# Reading a Nanobody Interface on a Fimbrial Chaperone

## The two chains

The target is a fimbrial biogenesis chaperone from Burkholderia glumae; the sequence shown may be one domain of it. Chaperones of this kind help pilus subunits fold and assemble. The binder is a nanobody of 114 residues, and both chains are numbered sequentially from their first residue.

Target sequence: MAARSSVGTSSDELCRVFELASKGTSADAPSQIHWRLIRAAGKQTLEGHNPTQYYISLVDVTLLSGPHKATADGGMIGPGETHAFPLSGEEIEAAGAKVHYTTVNDYGAFVDGETPVLPSGAALLK

Starting nanobody, the first baseline: QVQLQESGGGLVQAGGSLRLSCAASGSDVSNKVMGWYRQAPGKQREFVAISKKTLIIYAGSVKGRFTISRDNAKNTVYLQMNSLEPEDTAVYYCNVYDKGVEYWGQGTQVTVSA

Folding the sequences together gives this model.
Amino acid sequence: MAARSSVGTSSDELCRVFELASKGTSADAPSQIHWRLIRAAGKQTLEGHNPTQYYISLVDVTLLSGPHKATADGGMIGPGETHAFPLSGEEIEAAGAKVHYTTVNDYGAFVDGETPVLPSGAALLK
Amino acid sequence: QVQLQESGGGLVQAGGSLRLSCAASGSDVSNKVMGWYRQAPGKQREFVAISKKTLIIYAGSVKGRFTISRDNAKNTVYLQMNSLEPEDTAVYYCNVYDKGVEYWGQGTQVTVSA
């Protein structure tokens, strides 16, 4: 049984509430996210595309290049959805950069992973 | 090292309310994942609620009845538990997760009588 979520809004407007199923979460889904770094008007944003049928809940998203890092608030990426993660911190060159993430699975366990980022300026595929 | 101390557990009748507190020491936890888990006798520990900054996640069994909140000035996370049911009877544990490491408190017993 795949996890389902509900997106709620509150005074902070970024608060997410979702309901976890007792099982059915694919352990492979977070590693399948496609990450792209977007630079526009002096700001950096990570876009994560989830090609799977599962909701993916991310509690930590960090863009790394050697000793340099930028971080984003967490979020959830629904099935087939592309989600934008605005970055704070150092400006990172896309070449050789990677995303280190932590997910929460259906059992509340934290699962870390790491995925390379496409080069800066690559066209987003939709 | 982070040390966690839960408090606020006790015996309550079904339909009642309790508020759990978890005070952290040894490190500032304001930017870390904090949460609540519970374990009933003979059962696997299960997720209750997680908070990091504006991200809040609840287990389906407690959504609408439980509220996680934080007071970063006191380095403390709370769990307000309303409309308690006998099935909520468990030891409740506070958890902090940071960069691959989890820290756990000793737990506080919650018992909900019919």

Everything here is computed: the structures are modelled, and the outcomes come from a model's own judgement of the interface, not from an experiment.

## The site and the starting contacts

The nanobody sits against target strands that offer a mostly greasy surface, with Val59, Val104 and Phe110 as its main nonpolar side chains. Thr102 and Gly108 lie on the same strands. Acidic residues surround this patch: Asp60 and Asp112 on strands, and Asp73 in a loop.

In the starting model, all three binding loops and the framework take part. From CDR1, Val33 rests on target Val59 and Phe110. From the framework, Tyr37 and Phe47 pack against Gly108, and Tyr37 also hydrogen-bonds to its backbone. From CDR2, Ile50 meets Val104 and Phe110, Leu55 covers Val59, Lys52 pairs with Asp60 and hydrogen-bonds to the backbone of Val59, and Lys53 pairs with Asp73. From CDR3, Tyr97 lies on Thr102 and Phe110, and Glu102 also packs on Phe110.

Each trial alters the current baseline and is compared with it. A variant replaces the baseline only if its predicted binding is better.

## The CDR3 tyrosine and the CDR2 leucine

Trial 1 combines N95D + Y97R, both in CDR3. In the baseline, Asn95 only grazes target Phe110, while Tyr97 packs on Thr102 and Phe110. Predicted binding is essentially unchanged, and the baseline stays. Asp95 still only grazes Phe110. Arg97 keeps its contact with Phe110, loses Thr102 and forms a salt bridge with Asp112. A likely reading is that the new charge pair roughly pays for the lost aromatic packing, though the two mutations are not separated.

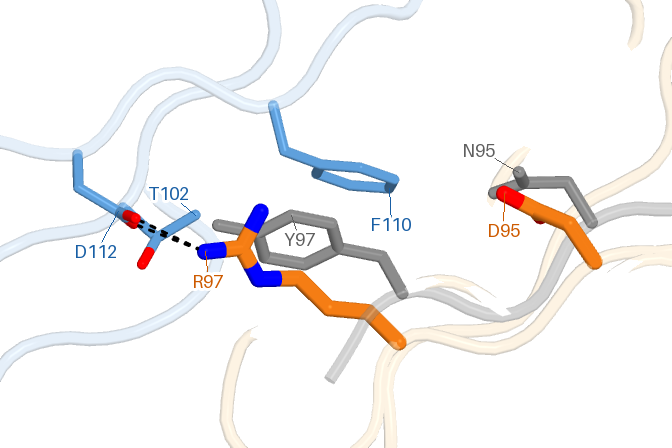
Close-up of Y97R and N95D near target Thr102, Phe110 and Asp112, with the old side chains in gray, the new ones in orange and the target's residues in blue. Here and below, any dashes link polar atoms that lie close in one sampled model; the discussion ignores those that don't recur across predictions.

Trial 2 combines L55F + I56A + Y97V. Leu55 covers target Val59, Ile56 has no lasting contact with the target, and Tyr97 holds Thr102 and Phe110. Together the three are predicted to weaken binding, so the baseline stays. The model does not place the new side chains reliably, so their contacts cannot be read. Valine has no aromatic ring to lay on Phe110, which may contribute, but the blame cannot be divided among the three.

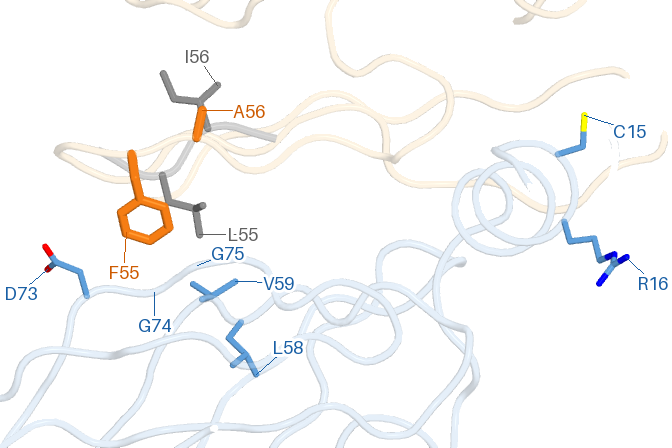
Close-up of L55F and I56A, with target residues including Leu58, Val59, Asp73 and Gly75.

Trial 3 tests L55E alone, replacing the CDR2 leucine that packs on target Val59. This single mutation is predicted to weaken binding greatly, and the baseline is kept. No trustworthy placement of Glu55 is available. The probable cause is simple: a negative charge is a poor substitute for a greasy side chain beside a valine, and Asp60 and Asp73 make the wider area acidic already.

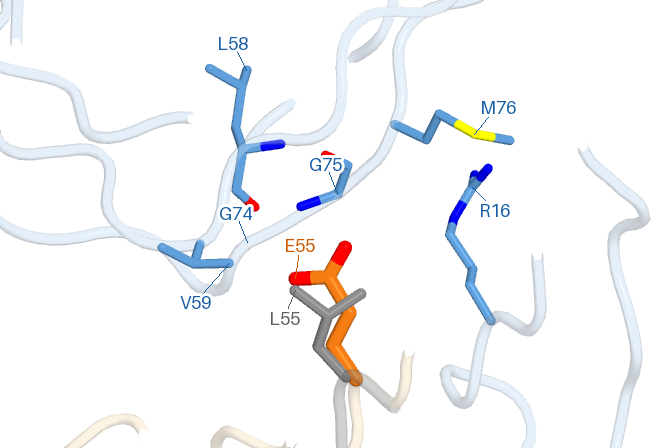
Close-up of L55E, laid onto the earlier design's pose, with target residues including Leu58, Val59, Gly75 and Met76.

Trial 4 pairs Y58L + Y97F. Tyr58, at the end of CDR2, makes no steady contact with the target; Tyr97 packs on Thr102 and Phe110. The pair is expected to hurt binding, and the baseline does not move. Neither new side chain is positioned with confidence. Phenylalanine keeps the aromatic ring and loses only the hydroxyl, so the loss could come from that missing polar group, from Y58L, or from both.

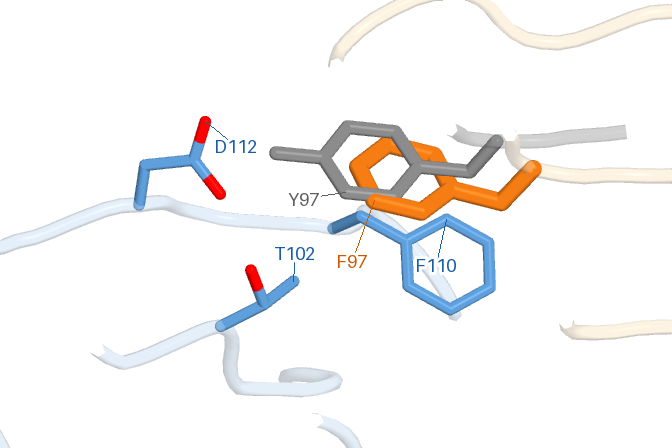
Close-up of Y97F, with target Thr102, Phe110 and Asp112.

Trial 5 pairs K52D + T54K in CDR2. Lys52 forms a salt bridge with target Asp60 and hydrogen-bonds to the backbone of Val59, whereas Thr54 has no steady contact. Predicted binding is sharply reduced, and the baseline remains. The variant's contacts are not modelled reliably. Still, K52D places a negative charge where a positive one faced Asp60, so repulsion is a reasonable suspect, with T54K as an unseparated companion.

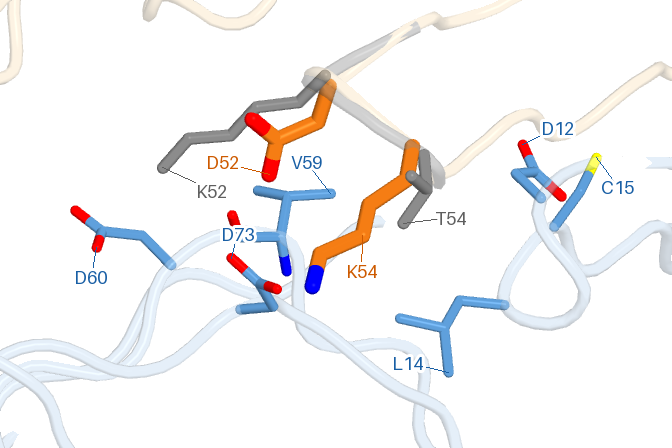
Close-up of K52D and T54K, laid onto the earlier design's pose, with target residues including Val59, Asp60 and Asp73.

## CDR1 at the greasy patch, and the CDR3 loop

Trial 6 is V33T, a single mutation in CDR1. Val33 packs on target Val59 and Phe110. The change is predicted to strengthen binding, so the variant with Thr33 becomes the new baseline. Thr33 keeps Phe110 but gives up Val59, and the whole pose shifts. The listed contacts do not explain the gain, since this position touches less than before; the shift may matter more than the side chain's own contacts.

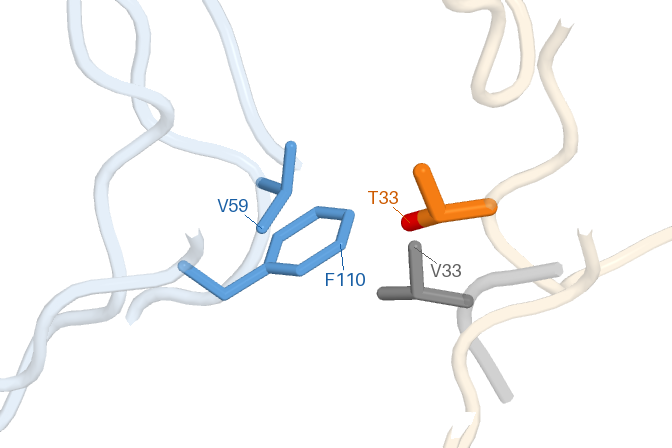
Close-up of V33T, with target Val59 and Phe110.

Trial 7 pairs Y97I + E102D in CDR3. Tyr97 packs on target Thr102 and Phe110, and Glu102 also packs on Phe110. The pair is predicted to diminish binding by a large margin, and the Thr33 baseline holds. The model gives no dependable contacts for Ile97 or Asp102. One mutation removes an aromatic ring and the other shortens an acidic side chain, so both may reduce cover over Phe110, but their shares are unknown.

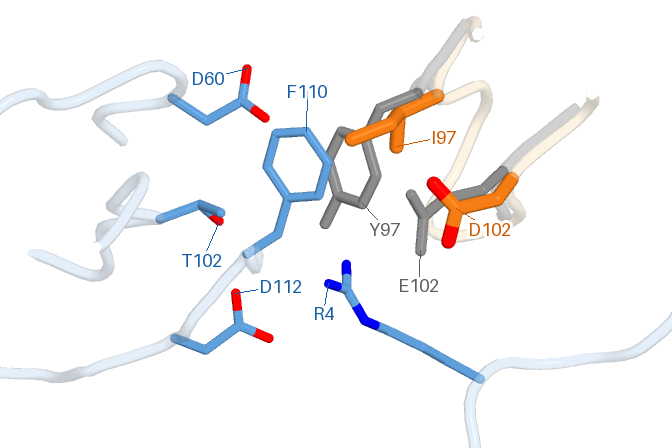
Close-up of Y97I and E102D, laid onto the earlier design's pose, with target residues including Asp60, Thr102, Phe110 and Asp112.

Trial 8 is G100F, further along CDR3. Gly100 has no steady contact with the target. Alone, this mutation is expected to hurt binding, and the baseline stays. Phe100 is not placed with confidence, so no contact accounts for the result. Glycine is the smallest and most flexible residue, and a bulky ring in its place may disturb the loop.

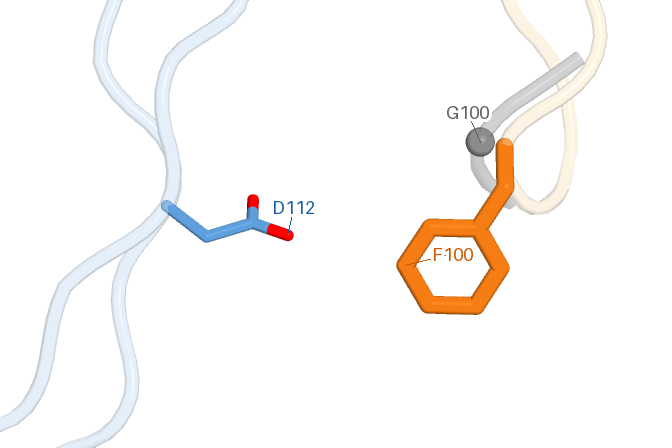
Close-up of G100F, laid onto the earlier design's pose, with target Asp112.

Trial 9 pairs Y97V + V101F. Tyr97 again covers target Thr102 and Phe110; Val101 has no steady contact. Binding is predicted to weaken severely, and the baseline is retained. Neither replacement has a reliable position. Valine lacks the ring that sits on Phe110, while Phe101 adds bulk to the loop; either could be responsible.

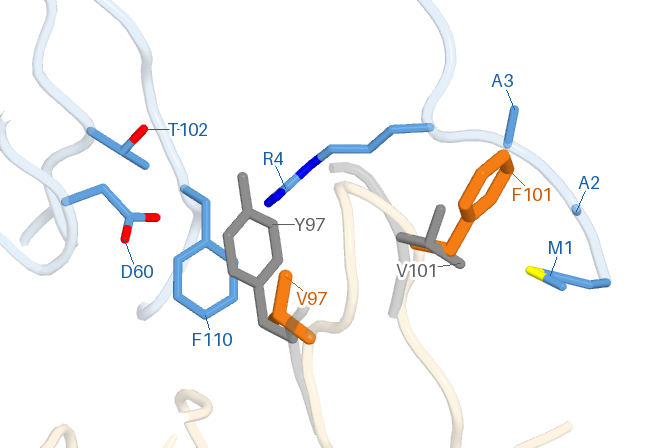
Close-up of Y97V and V101F, laid onto the earlier design's pose, with target residues including Asp60, Thr102 and Phe110.

## CDR2 along the strand edge

Trial 10 combines K52N + L55V + Y97R. In the current baseline, Lys52 packs on target Val59, hydrogen-bonds to its backbone and pairs with Asp60. Leu55 packs on Val59, Gly75 and Met76, and Tyr97 on Thr102 and Phe110. The trio is predicted to weaken binding, so the baseline stands. Asn52 retains the backbone hydrogen bond but not the salt bridge, and Val55 touches Leu58, Val59 and Gly75 only lightly. Arg97 keeps both of tyrosine's contacts and adds a salt bridge with Asp112, while Thr54 gains a hydrogen bond to the backbone of Gly74. The pose also shifts. The gains seemingly do not cover the loss of charge and greasy bulk in CDR2, but no single mutation is isolated.

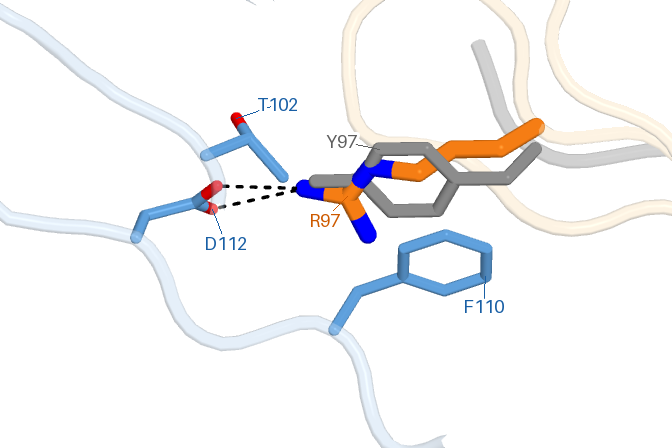
Close-up of Y97R, with the old binder laid onto the new pose, and target Thr102, Phe110 and Asp112.

Trial 11 pairs V29T in CDR1 with I57V in CDR2. Val29 has no steady target contact, and Ile57 packs on target Ser57 and Val104. Together they are predicted to boost binding by a wide margin, and both are carried forward in the new baseline. Thr29 still touches nothing steadily, Val57 now packs on Met76, and the pose shifts. The smaller valine may let CDR2 settle differently, but the contacts alone do not explain so large a gain, nor which mutation brings it.

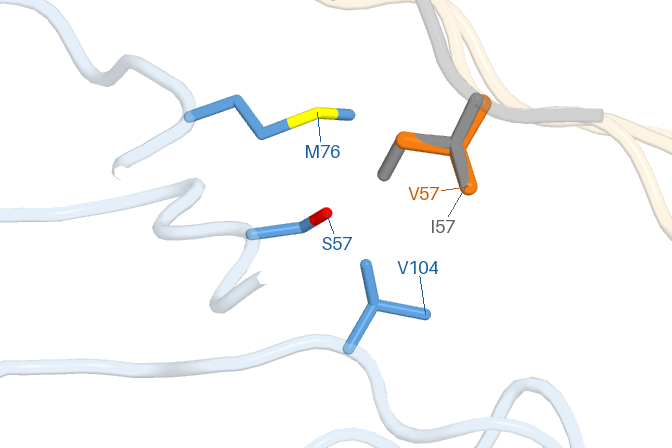
Close-up of I57V, with target Ser57, Met76 and Val104.

## CDR3 around Phe110

Trial 12 is N95Y alone. Asn95 only brushes target Phe110. Predicted binding is reduced drastically, and the baseline is unchanged. Tyr95 does pack on Phe110, yet the pose shifts, Tyr97 no longer packs on Thr102, and Glu102 loses Phe110. The large ring probably crowds its neighbors: it gains one contact at the expense of others.

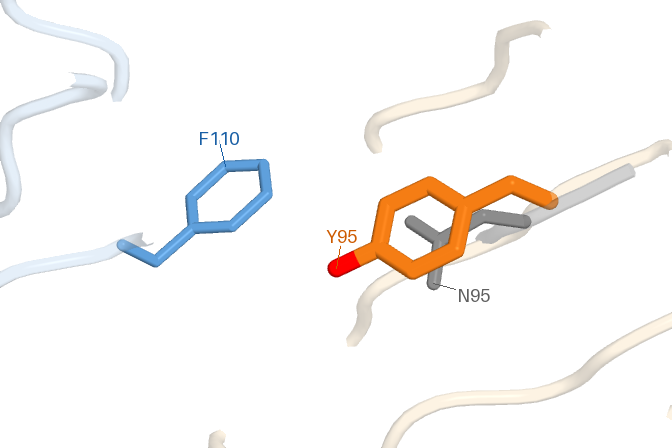
Close-up of N95Y, with target Phe110.

Trial 13 is I50V in CDR2, across the same patch. Ile50 packs on target Val104. Predicted binding is about the same, so the baseline stays. Val50 also packs on Val104, although the pose shifts. The two side chains are both branched and nonpolar, which fits the neutral result.

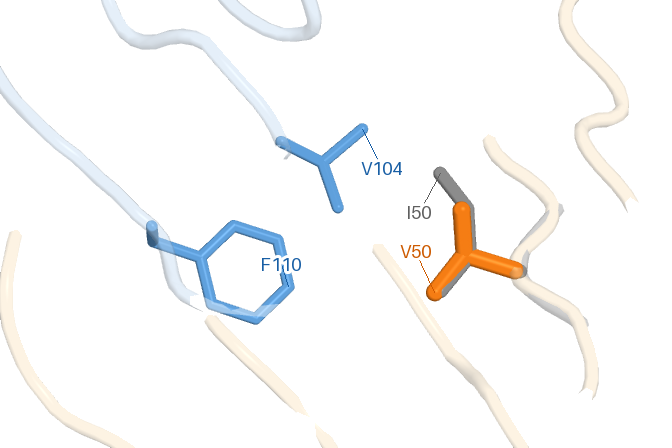
Close-up of I50V, with the old binder laid onto the new pose, and target Val104 and Phe110.

Trial 14 pairs Y97R + E102D. Tyr97 packs on target Thr102 and Phe110, and Glu102 on Phe110. The pair is predicted to weaken binding very substantially, and the baseline survives. Arg97 holds on to Phe110 only, with no salt bridge to Asp112 this time, and Asp102 has no steady contact. Ile50 gains Phe110, but Tyr37 stops packing on Gly108 as the pose shifts. The likely cost is lost packing at several points, shared between two mutations that cannot be told apart.

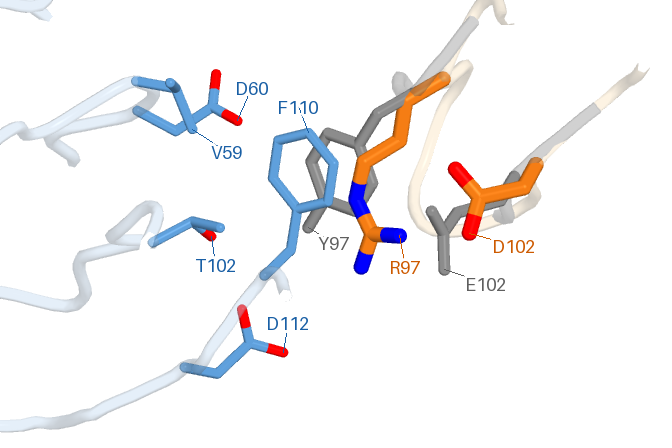
Close-up of Y97R and E102D, with target residues including Thr102, Phe110 and Asp112.

Trial 15 is Y97M alone, at the tyrosine that covers target Thr102 and Phe110. It is expected to hurt binding badly, and the baseline stays. Met97 has no reliable placement. Because nothing else changes, the loss belongs to this substitution: methionine is greasy and fairly long but not aromatic, which suggests that greasiness alone is not enough here.

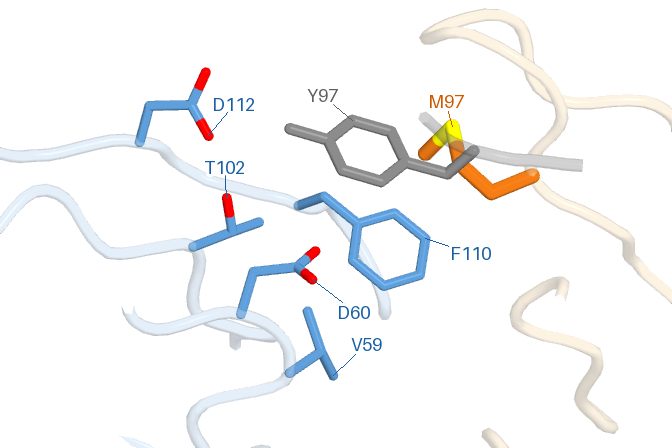
Close-up of Y97M, with target residues including Val59, Thr102, Phe110 and Asp112.

## CDR1 and CDR2 together

Trial 16 combines K32M + T33A in CDR1 with I50L in CDR2. Lys32 has no steady target contact, Thr33 packs on target Phe110, and Ile50 packs on Val104. The trio is predicted to strengthen binding, and all three mutations enter the new baseline. Met32 still has no steady contact, and Ala33 merely skims Val59 and Phe110. Leu50 packs on both Val104 and Phe110, and Tyr97 gains Val59 as the pose shifts. Better nonpolar cover from Leu50 and Tyr97 is a plausible source of the gain, though the mutations are not tested separately.

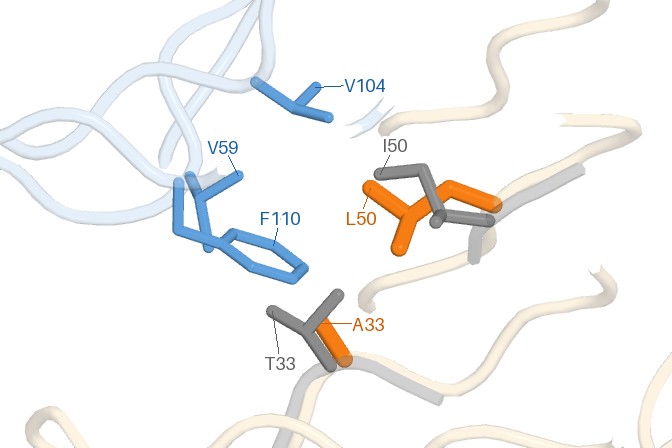
Close-up of I50L and T33A, with target Val59, Val104 and Phe110.

Trial 17 pairs K53G + V57I in CDR2. Lys53 forms a salt bridge with target Asp73, and Val57 lightly touches Ser57, Met76 and Val104. Binding is predicted to weaken markedly, far below the baseline, which stays in place. Gly53 has no steady contact, Ile57 packs on Ser57, and Tyr97 loses Val59. Removing the positive charge opposite Asp73 is a likely part of the loss, but V57I changes at the same time.

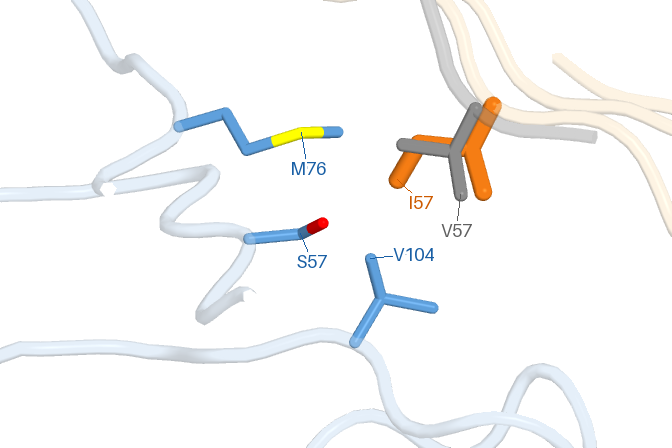
Close-up of V57I, with target Ser57, Met76 and Val104.

## The final interface

The overall best is the design from trial 16. It differs from the start by V29T + K32M + V33A + I50L + I57V, and its predicted binding is far better than the starting design's.

Final nanobody: QVQLQESGGGLVQAGGSLRLSCAASGSDTSNMAMGWYRQAPGKQREFVALSKKTLIVYAGSVKGRFTISRDNAKNTVYLQMNSLEPEDTAVYYCNVYDKGVEYWGQGTQVTVSA

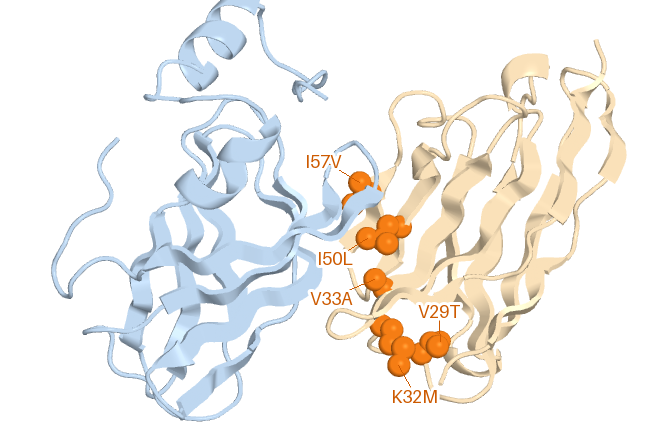
The whole final complex, with the target in pale blue, the binder in pale orange and the side chains that differ from the start as orange spheres.

## What this target wants from a binder

The predictions favor an aromatic residue at binder position 97, lying on target Val59, Thr102 and Phe110. Tyrosine is the best choice seen: methionine alone costs a great deal, and no other replacement improves binding, although those came with partners. Arginine can reach Asp112, but this never yields a gain.

In CDR2, position 55 wants a greasy side chain of leucine's size against Val59, Gly75 and Met76. An acid there is clearly disfavored; phenylalanine and valine appear only in losing combinations. Position 50 wants a nonpolar residue for Val104 and Phe110: valine matches isoleucine, and leucine belongs to a winning trio. Lysines at 52 and 53 suit Asp60 and Asp73, and the variants lacking either one all fare worse, always with other mutations present.

In CDR1, position 33 tolerates small side chains, for reasons the contacts leave open. In CDR3, avoid large rings at 95 and 100, and keep Glu102 for its packing on Phe110, with the caution that its shortening was only tried beside changes at 97. The framework pair Tyr37 and Phe47, both on Gly108, was never mutated, so its contacts are worth preserving but its importance is untested.